Antibody substitutions at the surface of an NlpC/P60 protein

The target was an NlpC/P60 domain-containing protein from Pseudomonadota. Its site, approached here by an antibody Fv, combined helical residues with neighbouring loops.

Target sequence: MIARYLKTRYVAGARGPDEYDCWGMTRDARFELFGGPLLPSCPTAKPGALKEITSACGDVSESYGLNPSPRAPGAIATAWRGKLCVHVGLVVEADGRQWILETDVGTGPCLTRPSKFEERYTRVIYYAD

Starting design: VH: QVQLQESGPGLVKPSETLSLTCTVSGSSLSDFIVHWVRQPPGKGLEGLGVITALGVPKYNSALMSRVTISKDNSKSQVSLKMSSLTAADTAVYYCARLDSRRSLDVWGQGTTVTVSS VL: DIQMTQSPSSLSASLGDRVTISCSASQGIEKNVNWYQQKPDGTVKLLIYYAKTLESGVPSRFSGSGSGTDYTLTISSLQPEDIATYYCQQAIQVIPTFGGGTKLEIK

Backbone model:
């Protein structure tokens, strides 16, 4: 079931089920694995549109009651460089450990250790409802 | 090839607990969400609750005090229990699969439950 | 919860007629709406998902359309086997809410 997401392809703007970008995968996996409501598709938040991505993060968190939280399964990981949101993923649990389920251009879908994920960015903020 | 089949008693008494089982074949329960949906006579479809691929239950807020959904992956079974039955709980009960398209693409045949003294 | 208001509640039409069933959501759902057919024997089948995409094996006389809060199911030329009750369903919340149903009969 997590394995299905690891078999998908990265395609910018894609919202699944076979092709995802980072938001598309986070959105669908949160719904399917944790039963959270399907969050807005945010079609204007394309790769490279960092201001639009950042604005969408704020709008979604406010509209859906998502708040900064401790890292836990089902939380959305948001990655920042300065004041700009540059990436997202989903906290999942596998083999008794927490991982970030993510996909990105060049790397594709993977499970990343939270410490490694957090090293890549100025800061990471986890959101949960 | 995925098939779902509901089973359980057809007649139950008021105030008792309903216990239904959905048996899944042709796929692993870890691969999709299983829904319970009911239909009272002459009325529409009502979602009761779900269990996610990871085993997280979610319930219809109007019913959540009376409903428990669980699964046993080794038996390929999803259970519905509903306590404090009344005549209003008389319905056909379905289980259904939600797939990656967020659609209920496979339904059981339904099992009729009558709540009567 | 997202409410789905379906109309009409019942409909009688002649073979070959064009039939349209409407469904309105209490908030925007970004085409996350599915349509189901329930035959008189209680059998339920998926017809359309994501507002307009036909499920495999569904005849091309069925179509779906809409955006925002308003969606429709259309049968372009009614056939005898289309006697059924039709339901829309929102796919935003994991617990589905359904429209009230449209019972379709042939004159």
């Amino acid at each position: 079931m997590i394995a299905r997401y690891l078999k998908t392809r990265y395609v910018a703007g894609a919202r699944g089920p076979d092709e995802y970008d980072c938001w598309g995968m986070t959105r669908d996996a949160r719904f399917e694995l944790f039963g959270g409501p399907l969050l807005p598709s945010c079609p204007t938040a394309k790769p490279g549109a960092l201001k639009e991505i950042t604005s969408a993060c704020g709008d979604v968190s406010e509209s859906y009651g998502l708040n900064p939280s401790p890292r836990a399964p089902g939380a959305i990981a948001t990655a920042w460089r300065g004041k700009l949101c540059v990436h997202v993923g989903l906290v999942v649990e596998a083999d008794g450990r927490q991982w970030i389920l993510e996909t990105d251009v060049g790397t594709g879908p993977c499970l990343t250790r939270p410490s490694k994920f957090e090293e890549r960015y100025t800061r990471v903020i986890y959101y949960a409802d | 090839q995925v098939q779902l089949q509901e089973s359980g008693p057809g007649l139950v008494k008021p105030s008792e607990t309903l216990s239904l089982t959905c048996t899944v074949s042709g796929s692993s329960l870890s691969d999709f969400i299983v829904h319970w949906v009911r239909q009272p006579p002459g009325k529409g479809l009502e979602g009761l609750g779900v269990i996610t691929a990871l085993g997280v239950p979610k319930y219809n807020s109007a019913l959540m005090s009376r409903v428990t959904i669980s699964k046993d992956n080794s038996k390929s079974q999803v259970s519905l229990k509903m306590s404090s039955l009344t005549a209003a709980d008389t319905a056909v009960y379905y289980c259904a699969r939600l797939d990656s398209r967020r659609s209920l693409d496979v339904w059981g045949q339904g099992t009729t439950v009558t709540v009567s003294s | 919860d997202i409410q789905m208001t379906q109309s009409p509640s019942s409909l009688s039409a002649s073979l070959g007629d064009r039939v349209t069933i409407s469904c309105s959501a209490s908030q925007g759902i970004e085409k996350n709406v599915n349509w189901y057919q329930q035959k008189p024997d209680g059998t339920v089948k998926l017809l359309i998902y994501y507002a307009k995409t036909l499920e495999s094996g569904v005849p091309s006389r069925f179509s779906g359309s809409g955006s925002g809060t308003d969606y429709t199911l259309t049968i372009s030329s009614l056939q005898p086997e289309d006697i059924a009750t039709y339901y829309c369903q929102q796919a935003i919340q994991v617990i589905p809410t359904f429209g009230g149903g449209t019972k379709l009969e042939i004159k």

The site comprised R4, R27, D28 and F31 to F34 in helices, and M1, P17, G35 and P37 to S41 in loops. Antibody residues are marked HC (heavy chain) or LC (light chain) and numbered sequentially along each chain; unmarked residues belong to the target. All structures were modelled, so every effect on binding is a prediction rather than a measurement.

The first variant combined HC S100->T and HC R102->K in CDR-H3. The serine had grazed R4 and P17, while the arginine had formed a salt bridge with D28 and rested against F31 and L38. Predicted affinity was higher than for the starting design, and both substitutions were kept. Lysine preserved the arginine's contacts and threonine settled against R4. Its extra methyl group may have helped, although neither substitution was tested alone.

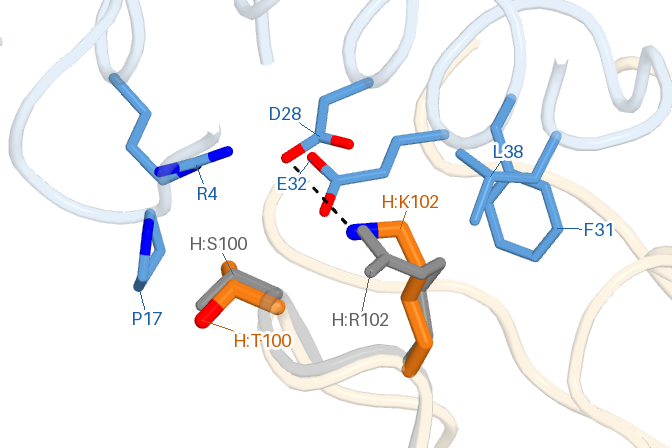
HC R102->K and HC S100->T near R4, P17, D28, F31 and L38, with old side chains gray, new ones orange and target residues blue. The close-ups each come from a single predicted structure, whose polar contacts are dashed; the text follows the consensus of the predictions, so the two can differ.

HC L104->M was paired with LC I92->V. The leucine had no stable target contact, whereas the CDR-L3 isoleucine lay against L38 and shared a backbone hydrogen bond with it. The modelled interface was comparable to that of the best design so far, and neither substitution was retained. Methionine also stayed out of contact, and the shorter valine kept the hydrogen bond but lost the packing.

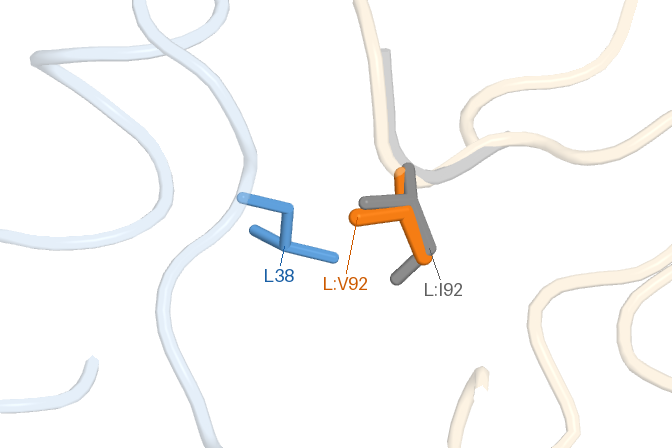
LC I92->V beside L38.

HC L54->A shortened a CDR-H2 side chain lying on L33 and F34, while HC R101->H replaced one without a consistent partner. Predicted affinity was essentially unchanged, and the pair was not adopted. Alanine touched only L33 and histidine reached P17, so a loss and a gain may have cancelled.

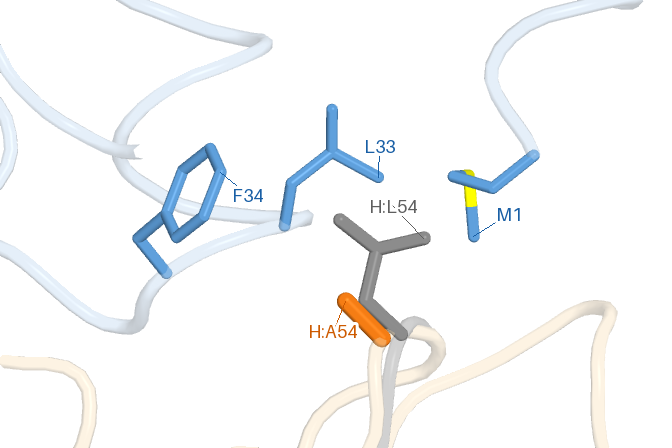
HC L54->A with M1, L33 and F34.

HC S30->T and HC V56->I enlarged residues at the rim, where the serine brushed M1 and the valine brushed L33 and F34. The modelled interface neither improved nor deteriorated, leaving the best design so far in place. Threonine made a backbone hydrogen bond with M1 and isoleucine packed against F34; why these additions brought no benefit was unclear.

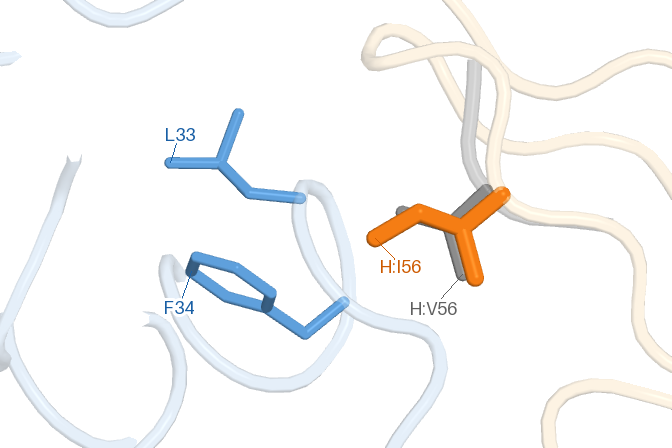
HC V56->I next to L33 and F34.

Another variant joined HC A53->L to HC L54->A and HC R101->H. HC A53 had only skimmed M1 and E32, HC L54 had covered L33 and F34, and HC R101 had lacked a partner. The modelled interface improved, and all three were carried forward. The new leucine packed against E32 and L33, and the backbones of HC L53 and HC A54 hydrogen-bonded to those of E32 and L33, respectively. Histidine again met P17, while LC E30 lost its salt bridge with R27. Since the other two substitutions had been neutral together, HC A53->L made the difference in this background, probably by seating CDR-H2 against the end of the helix.

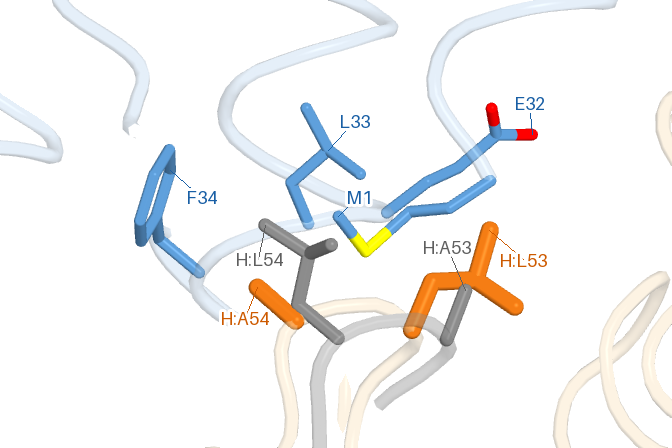
HC A53->L and HC L54->A among M1, E32, L33 and F34.

HC S30->R and HC L53->K placed positive charges where serine had grazed M1 and leucine had engaged E32 and L33. Predicted affinity was lower, and both were discarded. Arginine still scarcely reached M1. Lysine formed a salt bridge with E32 but approached the positive R4, and the backbone bonds at HC 53 and HC 54 disappeared. Repulsion and lost hydrogen bonds plausibly outweighed the new ion pair.

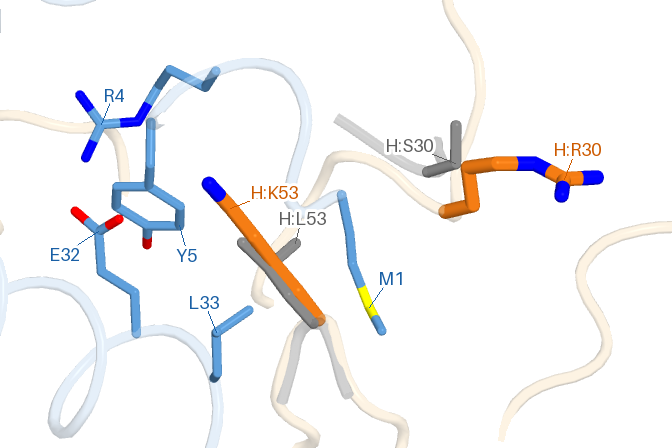
HC L53->K and HC S30->R near M1, R4, E32 and L33.

HC L98->A trimmed a residue in marginal contact with F31, and HC T100->R lengthened one resting on R4 and P17. Predicted affinity held level, so neither was kept. Alanine made no lasting contact, while arginine retained both partners despite sharing the charge of R4. Elsewhere, LC E30 exchanged its packing against P40 for the R27 salt bridge. Both substituted positions appeared fairly tolerant.

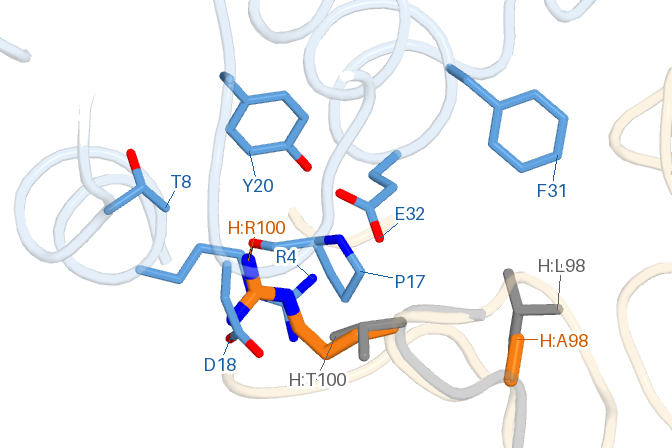
HC T100->R and HC L98->A with R4, P17 and F31.

HC K102->P, LC Q93->M and LC V94->I were introduced together. The lysine had paired with D28 and lain across F31 and L38, the glutamine had brushed F31, and the valine had contacted F31 and G35. The modelled interface deteriorated, and the variant was set aside. Proline kept only F31, methionine reached P37, and isoleucine matched the valine's contacts. Packing of HC H101 against P17 and LC I92 against L38 also lapsed. Proline, uncharged and restrictive of backbone shape, was the likeliest cause, though it was not isolated.

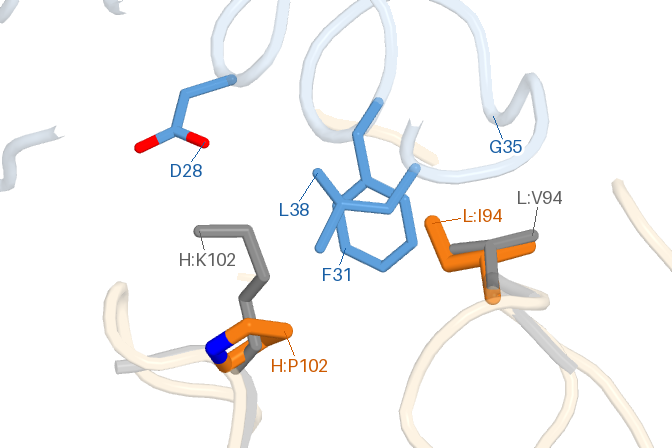
HC K102->P and LC V94->I beside D28, F31, G35 and L38.

The next variant carried HC L53->I, HC K58->M and LC E30->G. The leucine had engaged E32 and L33, the lysine had touched G35, and the glutamate had rested on P40 while hydrogen-bonding to S41. Predicted affinity was much lower, and none was retained. The antibody could not be placed reliably, so its new contacts were unknown. Removing the side chain that bonded to S41, or adding branching near the CDR-H2 backbone, might have contributed.

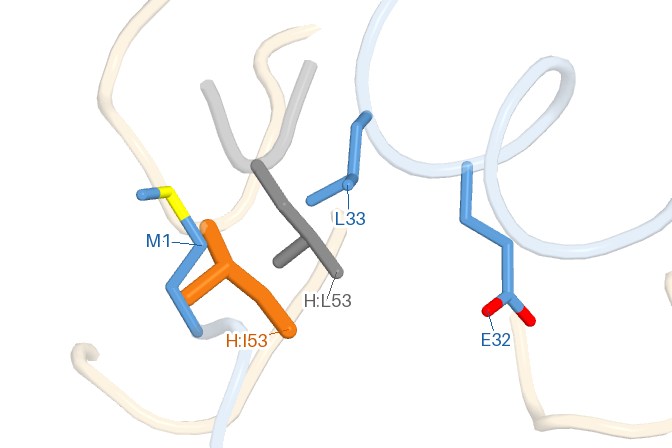
HC L53->I near M1, E32 and L33, with the variant superimposed on the earlier design's pose.

HC G55->S altered a residue with no regular contact, alongside HC K102->R at the position facing D28, F31 and L38, and LC V94->I at that facing F31 and G35. There was no appreciable change in predicted affinity, and the best design so far stood. Serine found no partner, and the other two preserved their predecessors' contacts, though arginine neared the like-charged R27. HC T52 gained F34, and LC E30 again traded P40 for R27. Either long, basic side chain thus seemed acceptable at HC 102.

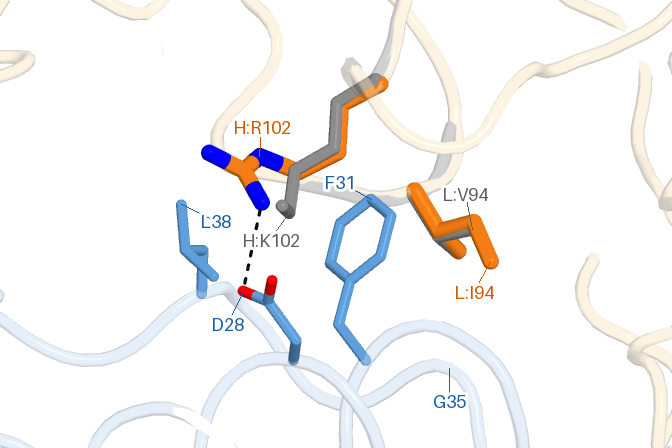
HC K102->R and LC V94->I with D28, F31, G35 and L38.

HC H101->Y and HC K102->L replaced the histidine on P17 and the lysine spanning D28, F31 and L38. The modelled interface deteriorated sharply, and the pair was rejected. No dependable binding geometry emerged. Leucine could not have supplied the salt bridge to D28, echoing the proline variant, but the bulkier tyrosine may also have mattered.

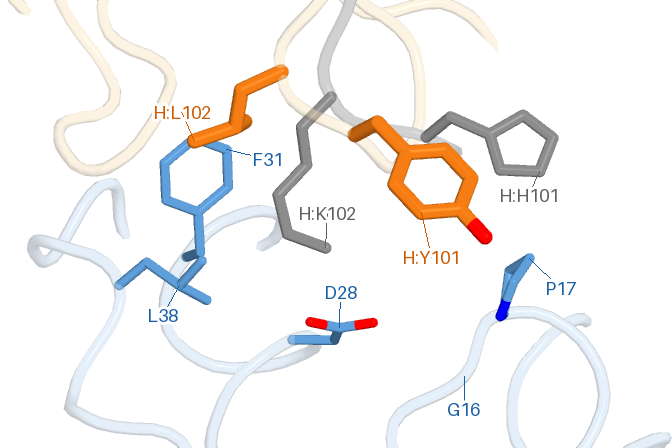
HC K102->L and HC H101->Y near P17, D28, F31 and L38, with the variant overlaid on the earlier design's pose.

HC A54->H and LC V94->S changed the alanine that packed and backbone-bonded with L33 and the valine against F31 and G35. Predicted affinity was far lower, and both were dropped. The antibody shifted, bringing histidine against F34 and E93, while serine bonded to the backbone of G35 and G36. HC K58 gained hydrogen bonds too, but those from HC 52 to HC 54 were lost, as was the contact of HC I33 with E32. Added bulk in CDR-H2, lost nonpolar cover for F31, or both may have displaced the binder.

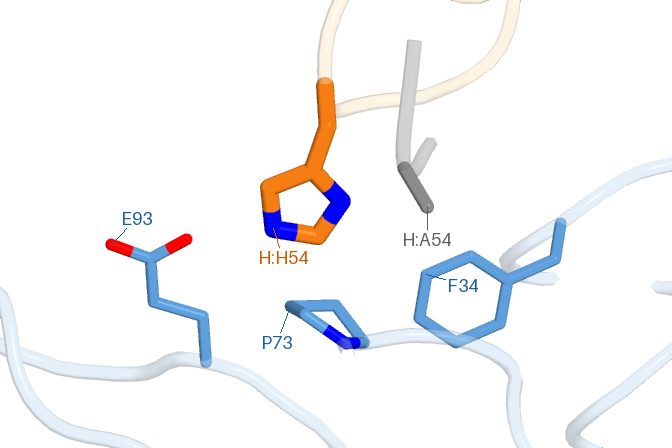
HC A54->H with F34, P73 and E93, the old binder superimposed on the new pose.

HC I33->Y was combined with HC T52->I. The CDR-H1 isoleucine had leaned on E32, and the threonine had hydrogen-bonded to the L33 backbone. The modelled interface deteriorated markedly, so neither was adopted. Tyrosine contacted M1 and E32, bonding to the latter's backbone, and the new isoleucine met F34. However, the hydrogen bonds from HC 52 to HC 54 vanished. Losing the threonine hydroxyl or accommodating the large ring probably unseated CDR-H2.

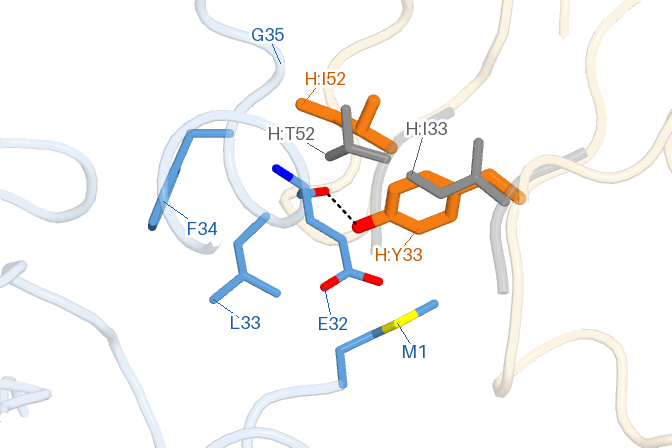
HC T52->I and HC I33->Y among M1, E32, L33 and F34.

HC H101->F and LC Q93->W put large aromatic groups where histidine had touched P17 and glutamine had skimmed F31. This gave lower predicted affinity, and the variant was not kept. Phenylalanine retained P17, tryptophan reached P37, and LC E30 recovered its bridge to R27. These contacts did not explain the decline.

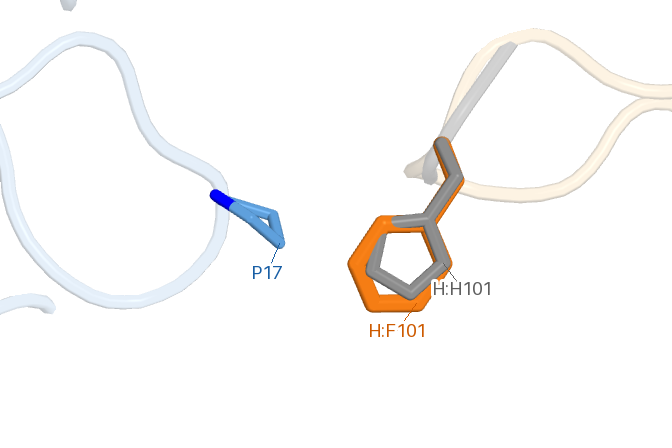
HC H101->F beside P17.

The best design overall carried HC A53->L, HC L54->A, HC S100->T, HC R101->H and HC R102->K. Its predicted affinity was higher than that of the starting design, and its interface was modelled with confidence.

Final design: VH: QVQLQESGPGLVKPSETLSLTCTVSGSSLSDFIVHWVRQPPGKGLEGLGVITLAGVPKYNSALMSRVTISKDNSKSQVSLKMSSLTAADTAVYYCARLDTHKSLDVWGQGTTVTVSS VL: DIQMTQSPSSLSASLGDRVTISCSASQGIEKNVNWYQQKPDGTVKLLIYYAKTLESGVPSRFSGSGSGTDYTLTISSLQPEDIATYYCQQAIQVIPTFGGGTKLEIK

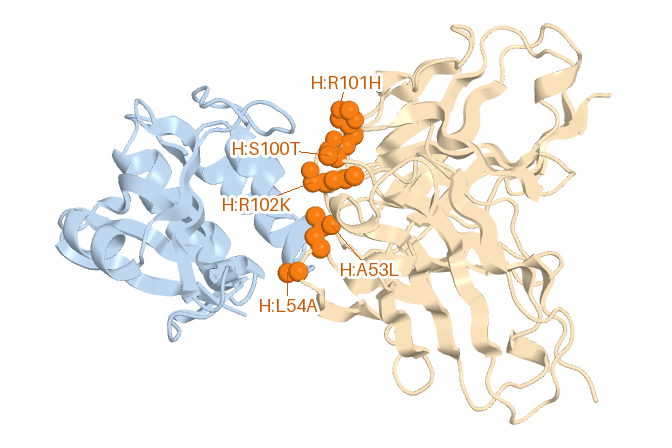
The final complex, with the target pale blue, the binder pale orange and side chains differing from the start as orange spheres.

Taken together, the predictions favored a CDR-H2 hydrogen-bonded to the backbone of E32 and L33, with a small hydroxyl-bearing residue at HC 52, leucine at HC 53 and a compact residue at HC 54. They also favored lysine or arginine at HC 102, offering a charged tip to D28 and an aliphatic stem to F31 and L38. Aliphatic residues at HC 33, LC 92 and LC 94, and glutamate at LC 30 bonding to S41, completed the interface, although the R27 salt bridge appeared dispensable. With the caution that substitutions came in groups, the predictions argued against an uncharged HC 102, lysine at HC 53, a polar LC 94, glycine at LC 30, and bulkier rings at HC 33, HC 54 or HC 101. New contacts did not compensate in any variant that broke the CDR-H2 hydrogen bonds.